Mutating a minibinder against a Marinospirillum glutathione S-transferase family protein

The target, a glutathione S-transferase family protein from Marinospirillum sp.: MKLYGSLTSPYVRRLRIWLEHTDYEFVALDIFSPEGRKTLEAVSPARKIPLLKLGKDTVYDSRMIFNYLNRKLQRETLDLDDENALTLIDEANQAFVHLFLLSKSGIDVQQDALYFNLQRERISNLMLHLEGMVAAGHFKQWNYPAICLYCLLDWVDFRELDQLDSTPALKDFRDHHLSHEYVKKTDPRLNT

The starting minibinder, 92 residues long: PDLSKMSRRARERYLKRRLKLTRDLKEMYVWYGDQAKEKVREIRRDLRSGKRKQSKEVDEKIETFKKYARQSKRRYNALSRREKELLRLLRQ

A model of the two together, with the target as the first chain:
Amino acid sequence: MKLYGSLTSPYVRRLRIWLEHTDYEFVALDIFSPEGRKTLEAVSPARKIPLLKLGKDTVYDSRMIFNYLNRKLQRETLDLDDENALTLIDEANQAFVHLFLLSKSGIDVQQDALYFNLQRERISNLMLHLEGMVAAGHFKQWNYPAICLYCLLDWVDFRELDQLDSTPALKDFRDHHLSHEYVKKTDPRLNT
Amino acid sequence: PDLSKMSRRARERYLKRRLKLTRDLKEMYVWYGDQAKEKVREIRRDLRSGKRKQSKEVDEKIETFKKYARQSKRRYNALSRREKELLRLLRQ
């Protein structure tokens, strides 16, 4: 079983933490290098990470990889609240990643423009909703939704996109999980 | 939470849990800071031995790890202030 990904992607890190006790090969790619892009092109029409290869199966997208492996491994039972939490975490993560990549490409993401105003509003609403979920006691179990929330929050801290000062329950949630062994082993700060 | 609305026993349990978490985080940021500093020392050793060539990229890596060490120290200091406040509240 081969998982293709980068050392800095929050979508890849979710799976690395969740698969902590599973035997697999991690294939690290630098998707910004010519070599990494060539490798990714050879195995994925979407040219996106993460990507899983298992036998003859190739699985694209972080959430599809989780669904595929969870069906085979029977590790977790997710209810509707968990699935909705994953959707909201993914929406927030995607919005932050889009702004980060635009900024990395030299675009002023702070400008007063429709796209950027909508993204900032969407991020704010999603983060406040996730704040309420944590404050109400959701994510107490260290399961896949909790791992995904952690990876989002730590990635936005890593990229200096949000200090979490306006969402104290999210900040406390991240702080509570920082010392987990495989959280430390997958930390993008120390592995780049 | 509103500490004034909790029983004395519940308030004490809550503050003790917060104190433990705060102390654990302080230890973790010591570890983070030490790891970042070790990365800088490793790069400098490689430069001295010729295993790694000086470049703008190497300078940027060194500054990045030094930034993480400073960030860890700032977070440690903020947690030390939080620890003092929690101890003060526990004495009430």

The site spans target residues D157 to T192. Its helical part sets the acidic D157, D172 and D175 alongside F158, R174, L178 and K184, while loops supply E160, D187, R189 and L190. The binder meets this mix of charged and nonpolar side chains with two helices. Each candidate mutates the running best, initially the starting design, and is compared with it. All structures and binding effects here are computer predictions, not measurements.

What does M28F do in binder helix 1, where the methionine rests against target L178?

Prediction: The candidate outperforms the starting design in silico and becomes the running best. F28 keeps target L178 and adds S179 and K184, suggesting that the ring covers this patch more fully. Binder Y32 meanwhile trades its contacts with target D187 for packing against R189.

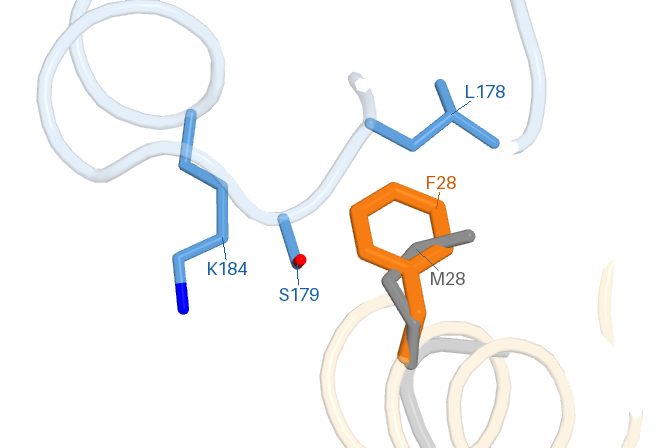
M28F, with the old side chain in gray, the new one in orange, and target L178, S179 and K184 in blue. These views use one predicted model apiece and draw its polar contacts as dashes; the text goes by what most predictions agree on, which may be fewer bonds.

Does V58T matter, given that this helix 2 valine has no lasting contact with the target?

Prediction: The result is essentially a tie, and V58 stays. The similarly sized threonine also makes no stable contact, which probably explains the indifference.

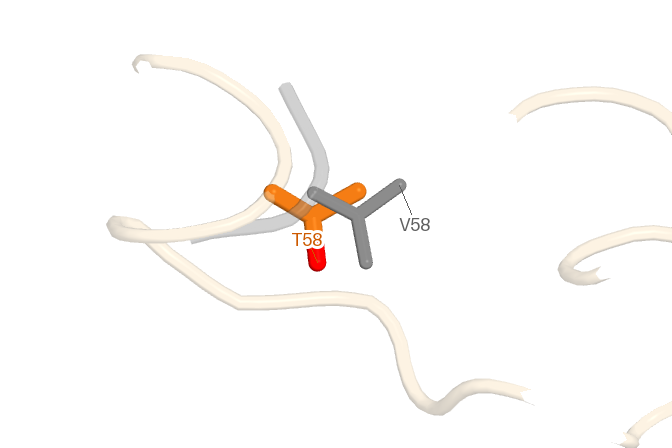
V58T, with no target residue near enough to show.

How do Q35H, A36S and K67P fare together? In helix 1, Q35 lies against target L190 and A36 grazes it; in helix 2, K67 forms a salt bridge with target E160.

Prediction: The trio underperforms badly in silico, with no reliable placement on the target. Proline cannot keep the salt bridge and tends to break helices, making it a suspect, but its effect is not isolated.

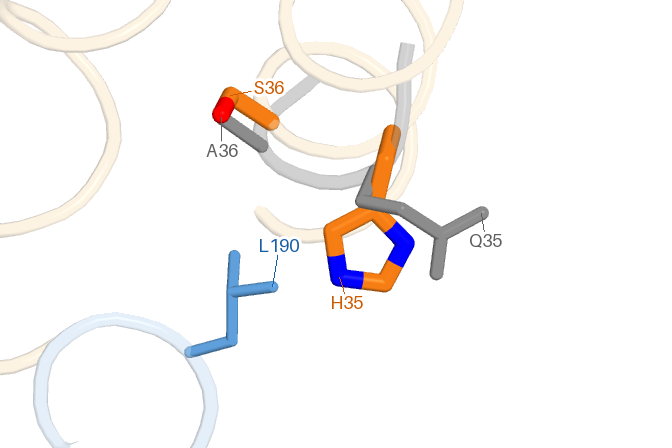
Q35H and A36S near target L190, with the candidate overlaid on the earlier design's pose.

What about E12R, which reverses the charge of a helix 1 residue that has no regular target partner?

Prediction: Little changes, and the running best stands. Arginine finds no partner either, so its charge seems to lie too far from the site's acids to help.

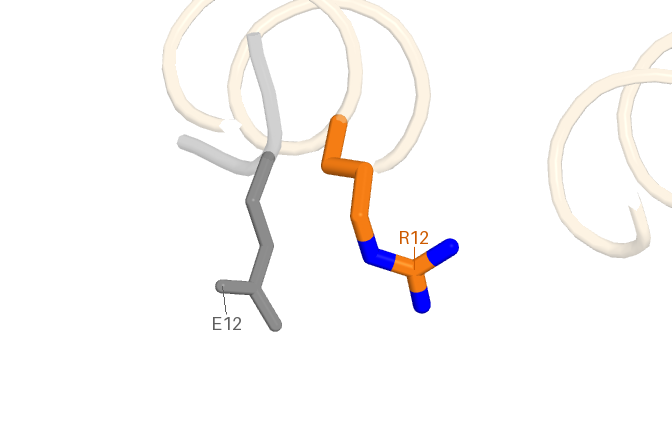
E12R, with no target residue within drawing range.

Binder K39, in helix 1, only brushes target L190. What happens with K39M?

Prediction: This candidate underperforms in silico and is dropped. Methionine might seem a natural neighbor for leucine, but it makes no lasting target contact, and binder L21 stops packing against target H176. Removing a positive charge near an acidic site may contribute, though the contacts leave the cause unclear.

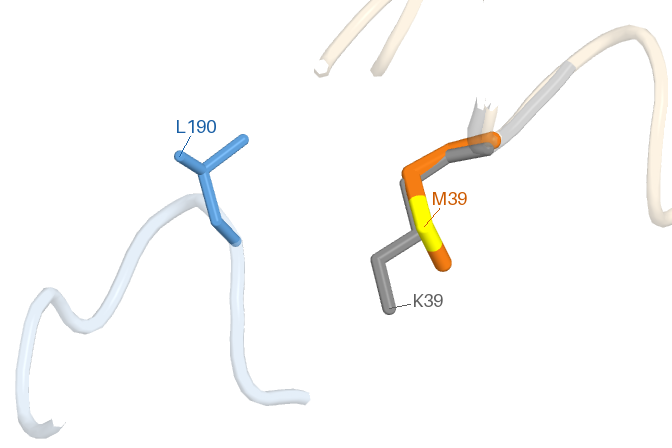
K39M beside target L190.

R75, in binder helix 2, forms a salt bridge with target D157 but also sits near the like-charged target R174. How does R75Y play out?

Prediction: It underperforms by a wide margin in silico, leaving the binding arrangement uncertain. Losing the salt bridge apparently outweighs any relief from charge repulsion.

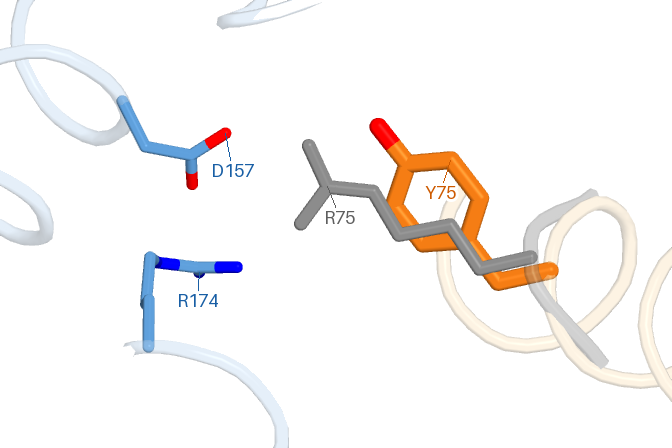
R75Y overlaid on the earlier design's pose, with target D157 and R174.

What follows from F28L, A36K and K39N, all in helix 1? F28 covers target L178, S179 and K184, while the other two residues skim target L190.

Prediction: Together they underperform heavily in silico, and no dependable complex emerges. Leucine may cover less of the patch than the ring does, but either companion mutation could also be responsible.

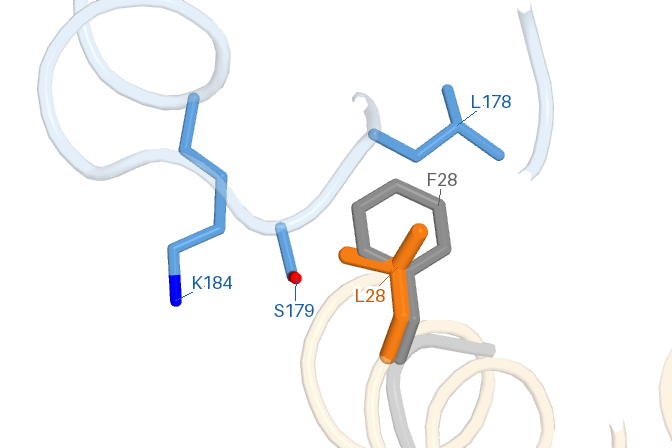
F28L overlaid on the earlier design's pose, with target L178, S179 and K184.

And what does F28W do alone, replacing the ring that lies across target L178, S179 and K184?

Prediction: Tryptophan underperforms phenylalanine in silico, so F28 remains. W28 packs against target L178 and hydrogen bonds to its backbone, but gives up S179 and K184; binder L21 also loses its packing with target H176. The larger ring seems to fit less well, despite the extra hydrogen bond.

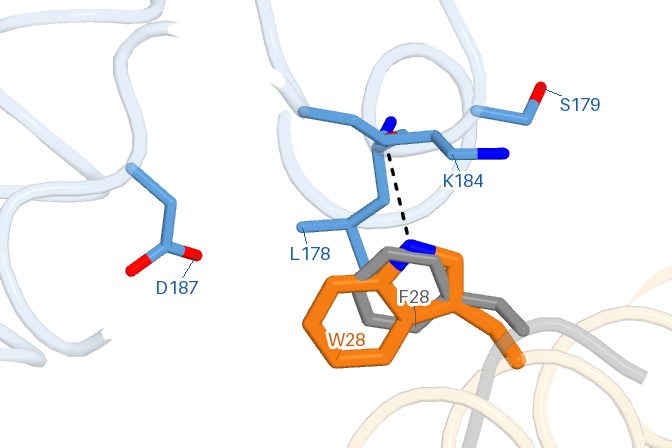
F28W among target L178, S179, K184 and D187.

What is the effect of T64D, at a helix 2 position with no persistent target contact?

Prediction: It outperforms the running best in silico and is carried forward. D64 has no stable target contact either, but binder Y32 regains its hydrogen bond and packing with target D187. The benefit may be indirect, perhaps a small adjustment in how the helices sit.

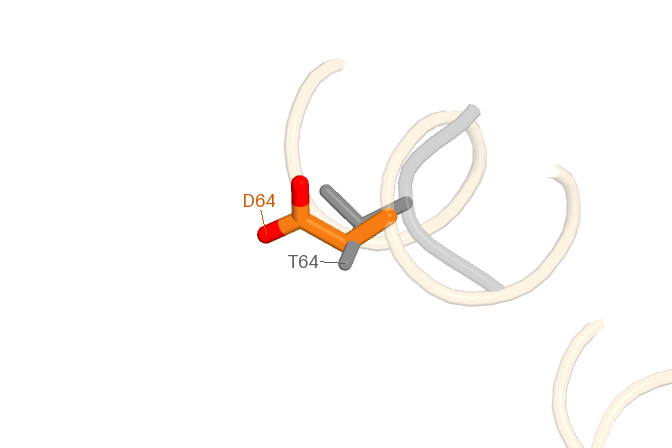
T64D, with no target residue close enough to appear.

In the running best, F65 of helix 2 leans on target L190. How does F65S compare?

Prediction: Serine underperforms severely in silico. It loses touch with the target, the binder shifts, and the contacts between binder Y32 and target D187 disappear. A small polar side chain probably cannot provide the nonpolar cover for L190 that helps seat the binder.

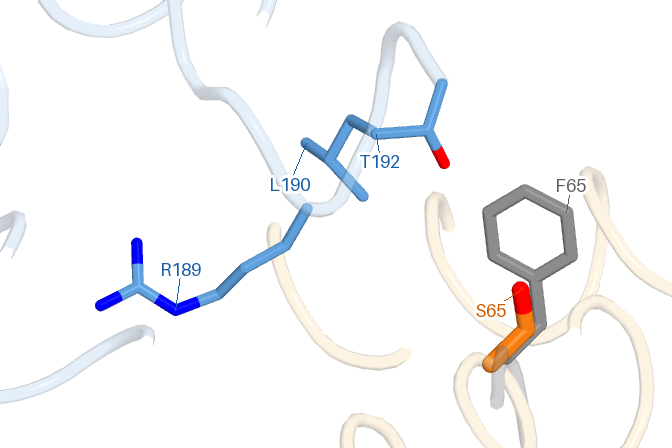
F65S with target R189, L190 and T192.

What comes of combining Q35F, K39R and R75K? At this point Q35 touches target L190, K39 hydrogen bonds to that leucine's backbone, and R75 pairs with target D157.

Prediction: In silico, the combination greatly underperforms the running best. F35 and R39 preserve their predecessors' contacts, but K75 loses the salt bridge. Lysine keeps the charge while lacking arginine's reach and broad hydrogen-bonding tip, a plausible explanation that three simultaneous mutations cannot prove.

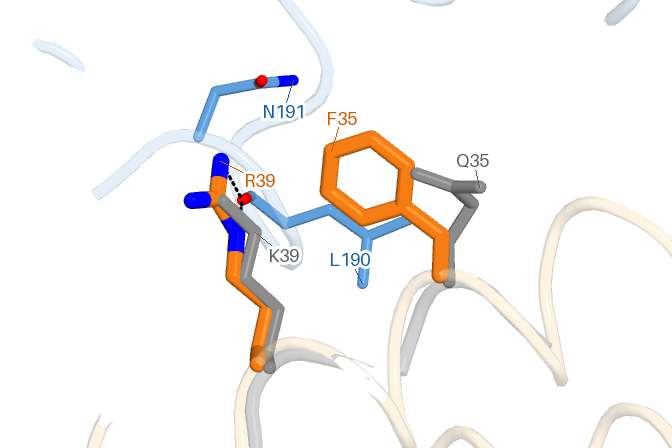
K39R and Q35F near target L190 and N191.

How do L25M, K61R and R75M work out? L25, in helix 1, rests on target D175; in helix 2, K61 grazes target T192 and R75 bridges to target D157.

Prediction: The set underperforms in silico and is not kept. M25 still meets target D175, and R61 gains hydrogen bonds to target T192 and the R189 backbone. However, M75 has no lasting partner, and binder Y32 lets go of target D187. The new bonds apparently fall short of repaying those losses.

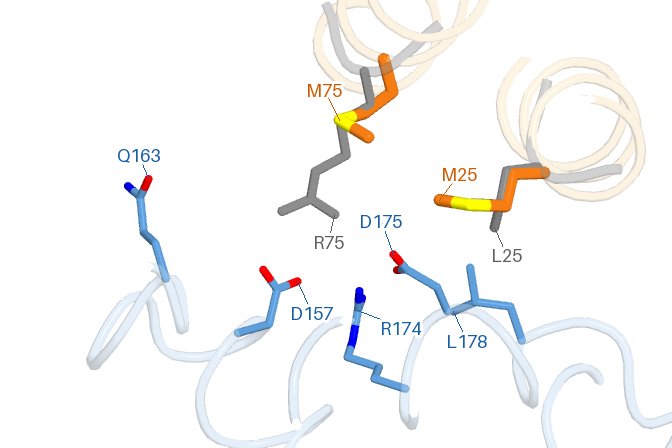
L25M and R75M with target D157, Q163, R174, D175 and L178.

V30, in binder helix 1, makes no consistent contact with the target. What does V30T bring?

Prediction: The two designs come out about level, so valine is retained. Threonine does not engage the target either, and its hydroxyl presumably has little bearing on the interface.

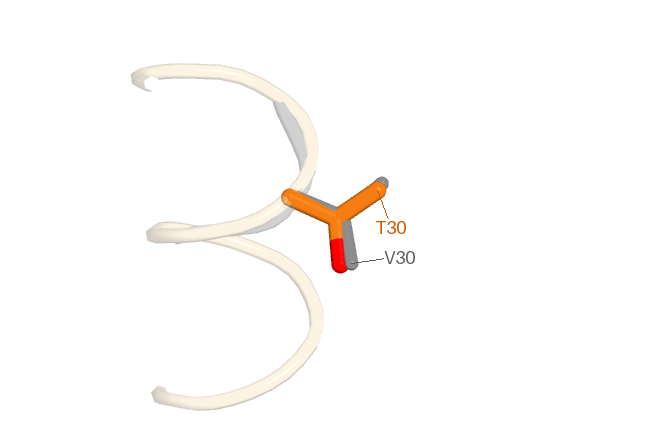
V30T, with no target residue nearby to draw.

What happens with L21Q, F65I and K67Y? L21, in helix 1, lightly touches target D175 and H176, F65 packs against target L190, and K67 has its salt bridge to target E160.

Prediction: This candidate outperforms the running best in silico, and all three mutations are adopted. Q21 has no stable target contact, while I65 keeps the packing on target L190, suggesting that nonpolar bulk serves here without a ring. Y67 both hydrogen bonds to target E160 and lies against it, which may compensate for the salt bridge. Elsewhere, binder Y68 gains target F158, while binder Y32 and Q35 lose their packing on target R189 and L190, respectively. No one mutation can take the credit.

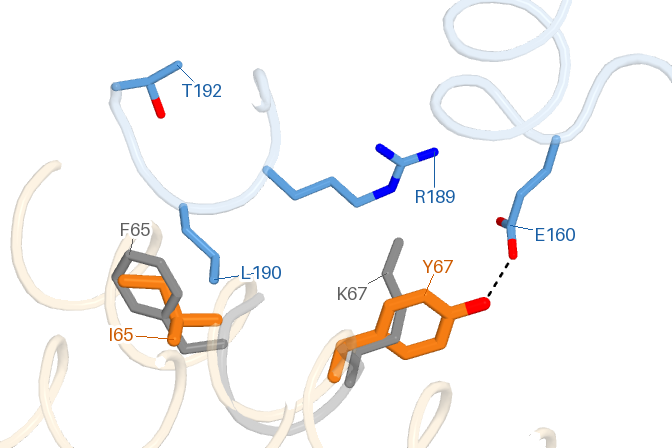
F65I and K67Y with target E160, R189, L190 and T192.

On this background, what does R75L do where arginine pairs with target D157, close to target R174?

Prediction: Leucine underperforms sharply in silico, and the binder cannot be placed with confidence. A nonpolar side chain offers aspartate no partner, so the missing salt bridge is again the likely cause.

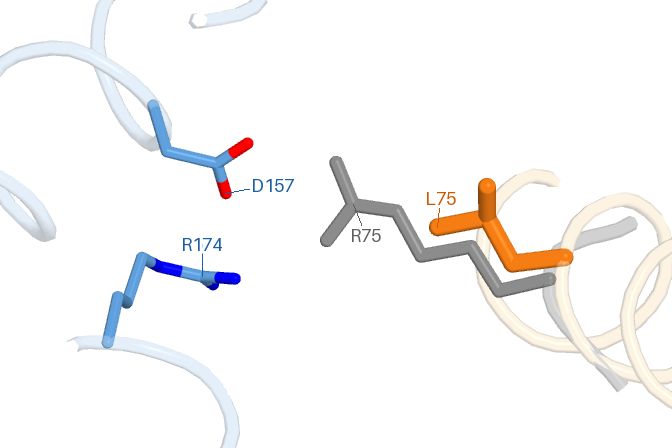
R75L overlaid on the earlier design's pose, beside target D157 and R174.

How does the binder respond to Y32N, A36L and Q71D? Y32 hydrogen bonds to target D187 and packs against D187 and L190. A36 now also sits against target L190, and Q71, in helix 2, brushes target E160 and R189.

Prediction: It underperforms markedly in silico and adopts a different pose. N32 only grazes target A135 and A136, outside the original site, while binder L36 and D71 have no lasting contacts. Losing the tyrosine, crowding target L190 or bringing an acid near target E160 could each contribute.

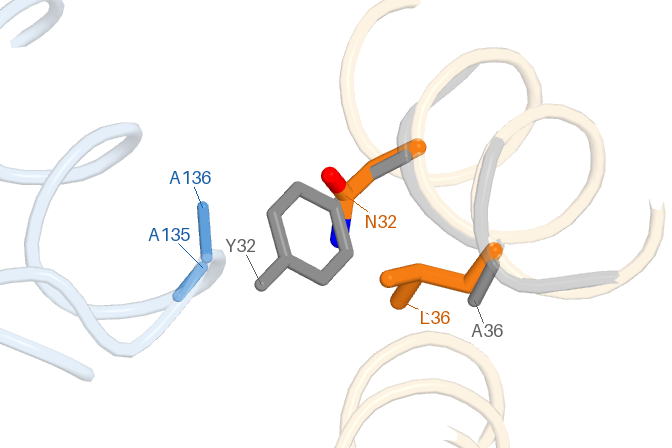
Y32N and A36L with target A135 and A136, the old binder overlaid on the new pose.

The best design overall carries L21Q, M28F, T64D, F65I and K67Y. It far outperforms the starting design in silico, with a confidently predicted interface.

Its sequence: PDLSKMSRRARERYLKRRLKQTRDLKEFYVWYGDQAKEKVREIRRDLRSGKRKQSKEVDEKIEDIKYYARQSKRRYNALSRREKELLRLLRQ

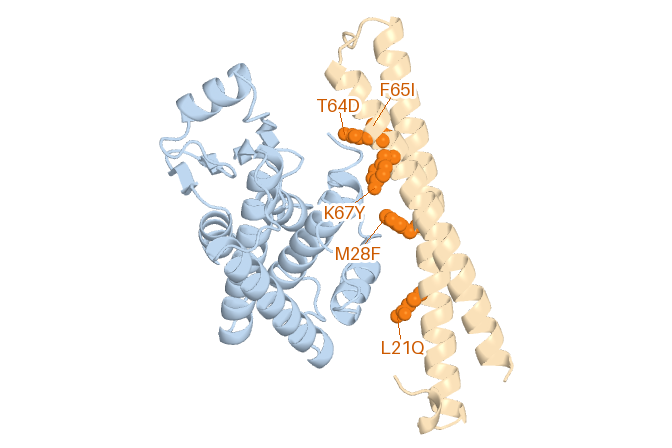
The final complex, with the target in pale blue, the binder in pale orange and side chains that differ from the start as orange spheres.

Against this target, the predictions favor arginine at binder position 75, paired with target D157; every candidate replacing it underperforms. They prefer phenylalanine to methionine or tryptophan at position 28, over target L178 and K184. Around target L190 they favor a substantial nonpolar residue at position 65, joined by binder A36 and by Y32, which also hydrogen bonds to target D187. Aspartate at 64 helps, apparently indirectly.

The modelled interface also pairs binder Y67 with target E160, Y68 with F158 and R189, R18 with D172, L25 with D175, W31 with K184, and K61 with the T192 backbone, though none of these is tested alone. The predictions argue against serine at 65, methionine at 39 and, less directly, proline within helix 2. They give no support to trading established packing or the salt bridge to target D157 for extra hydrogen bonds.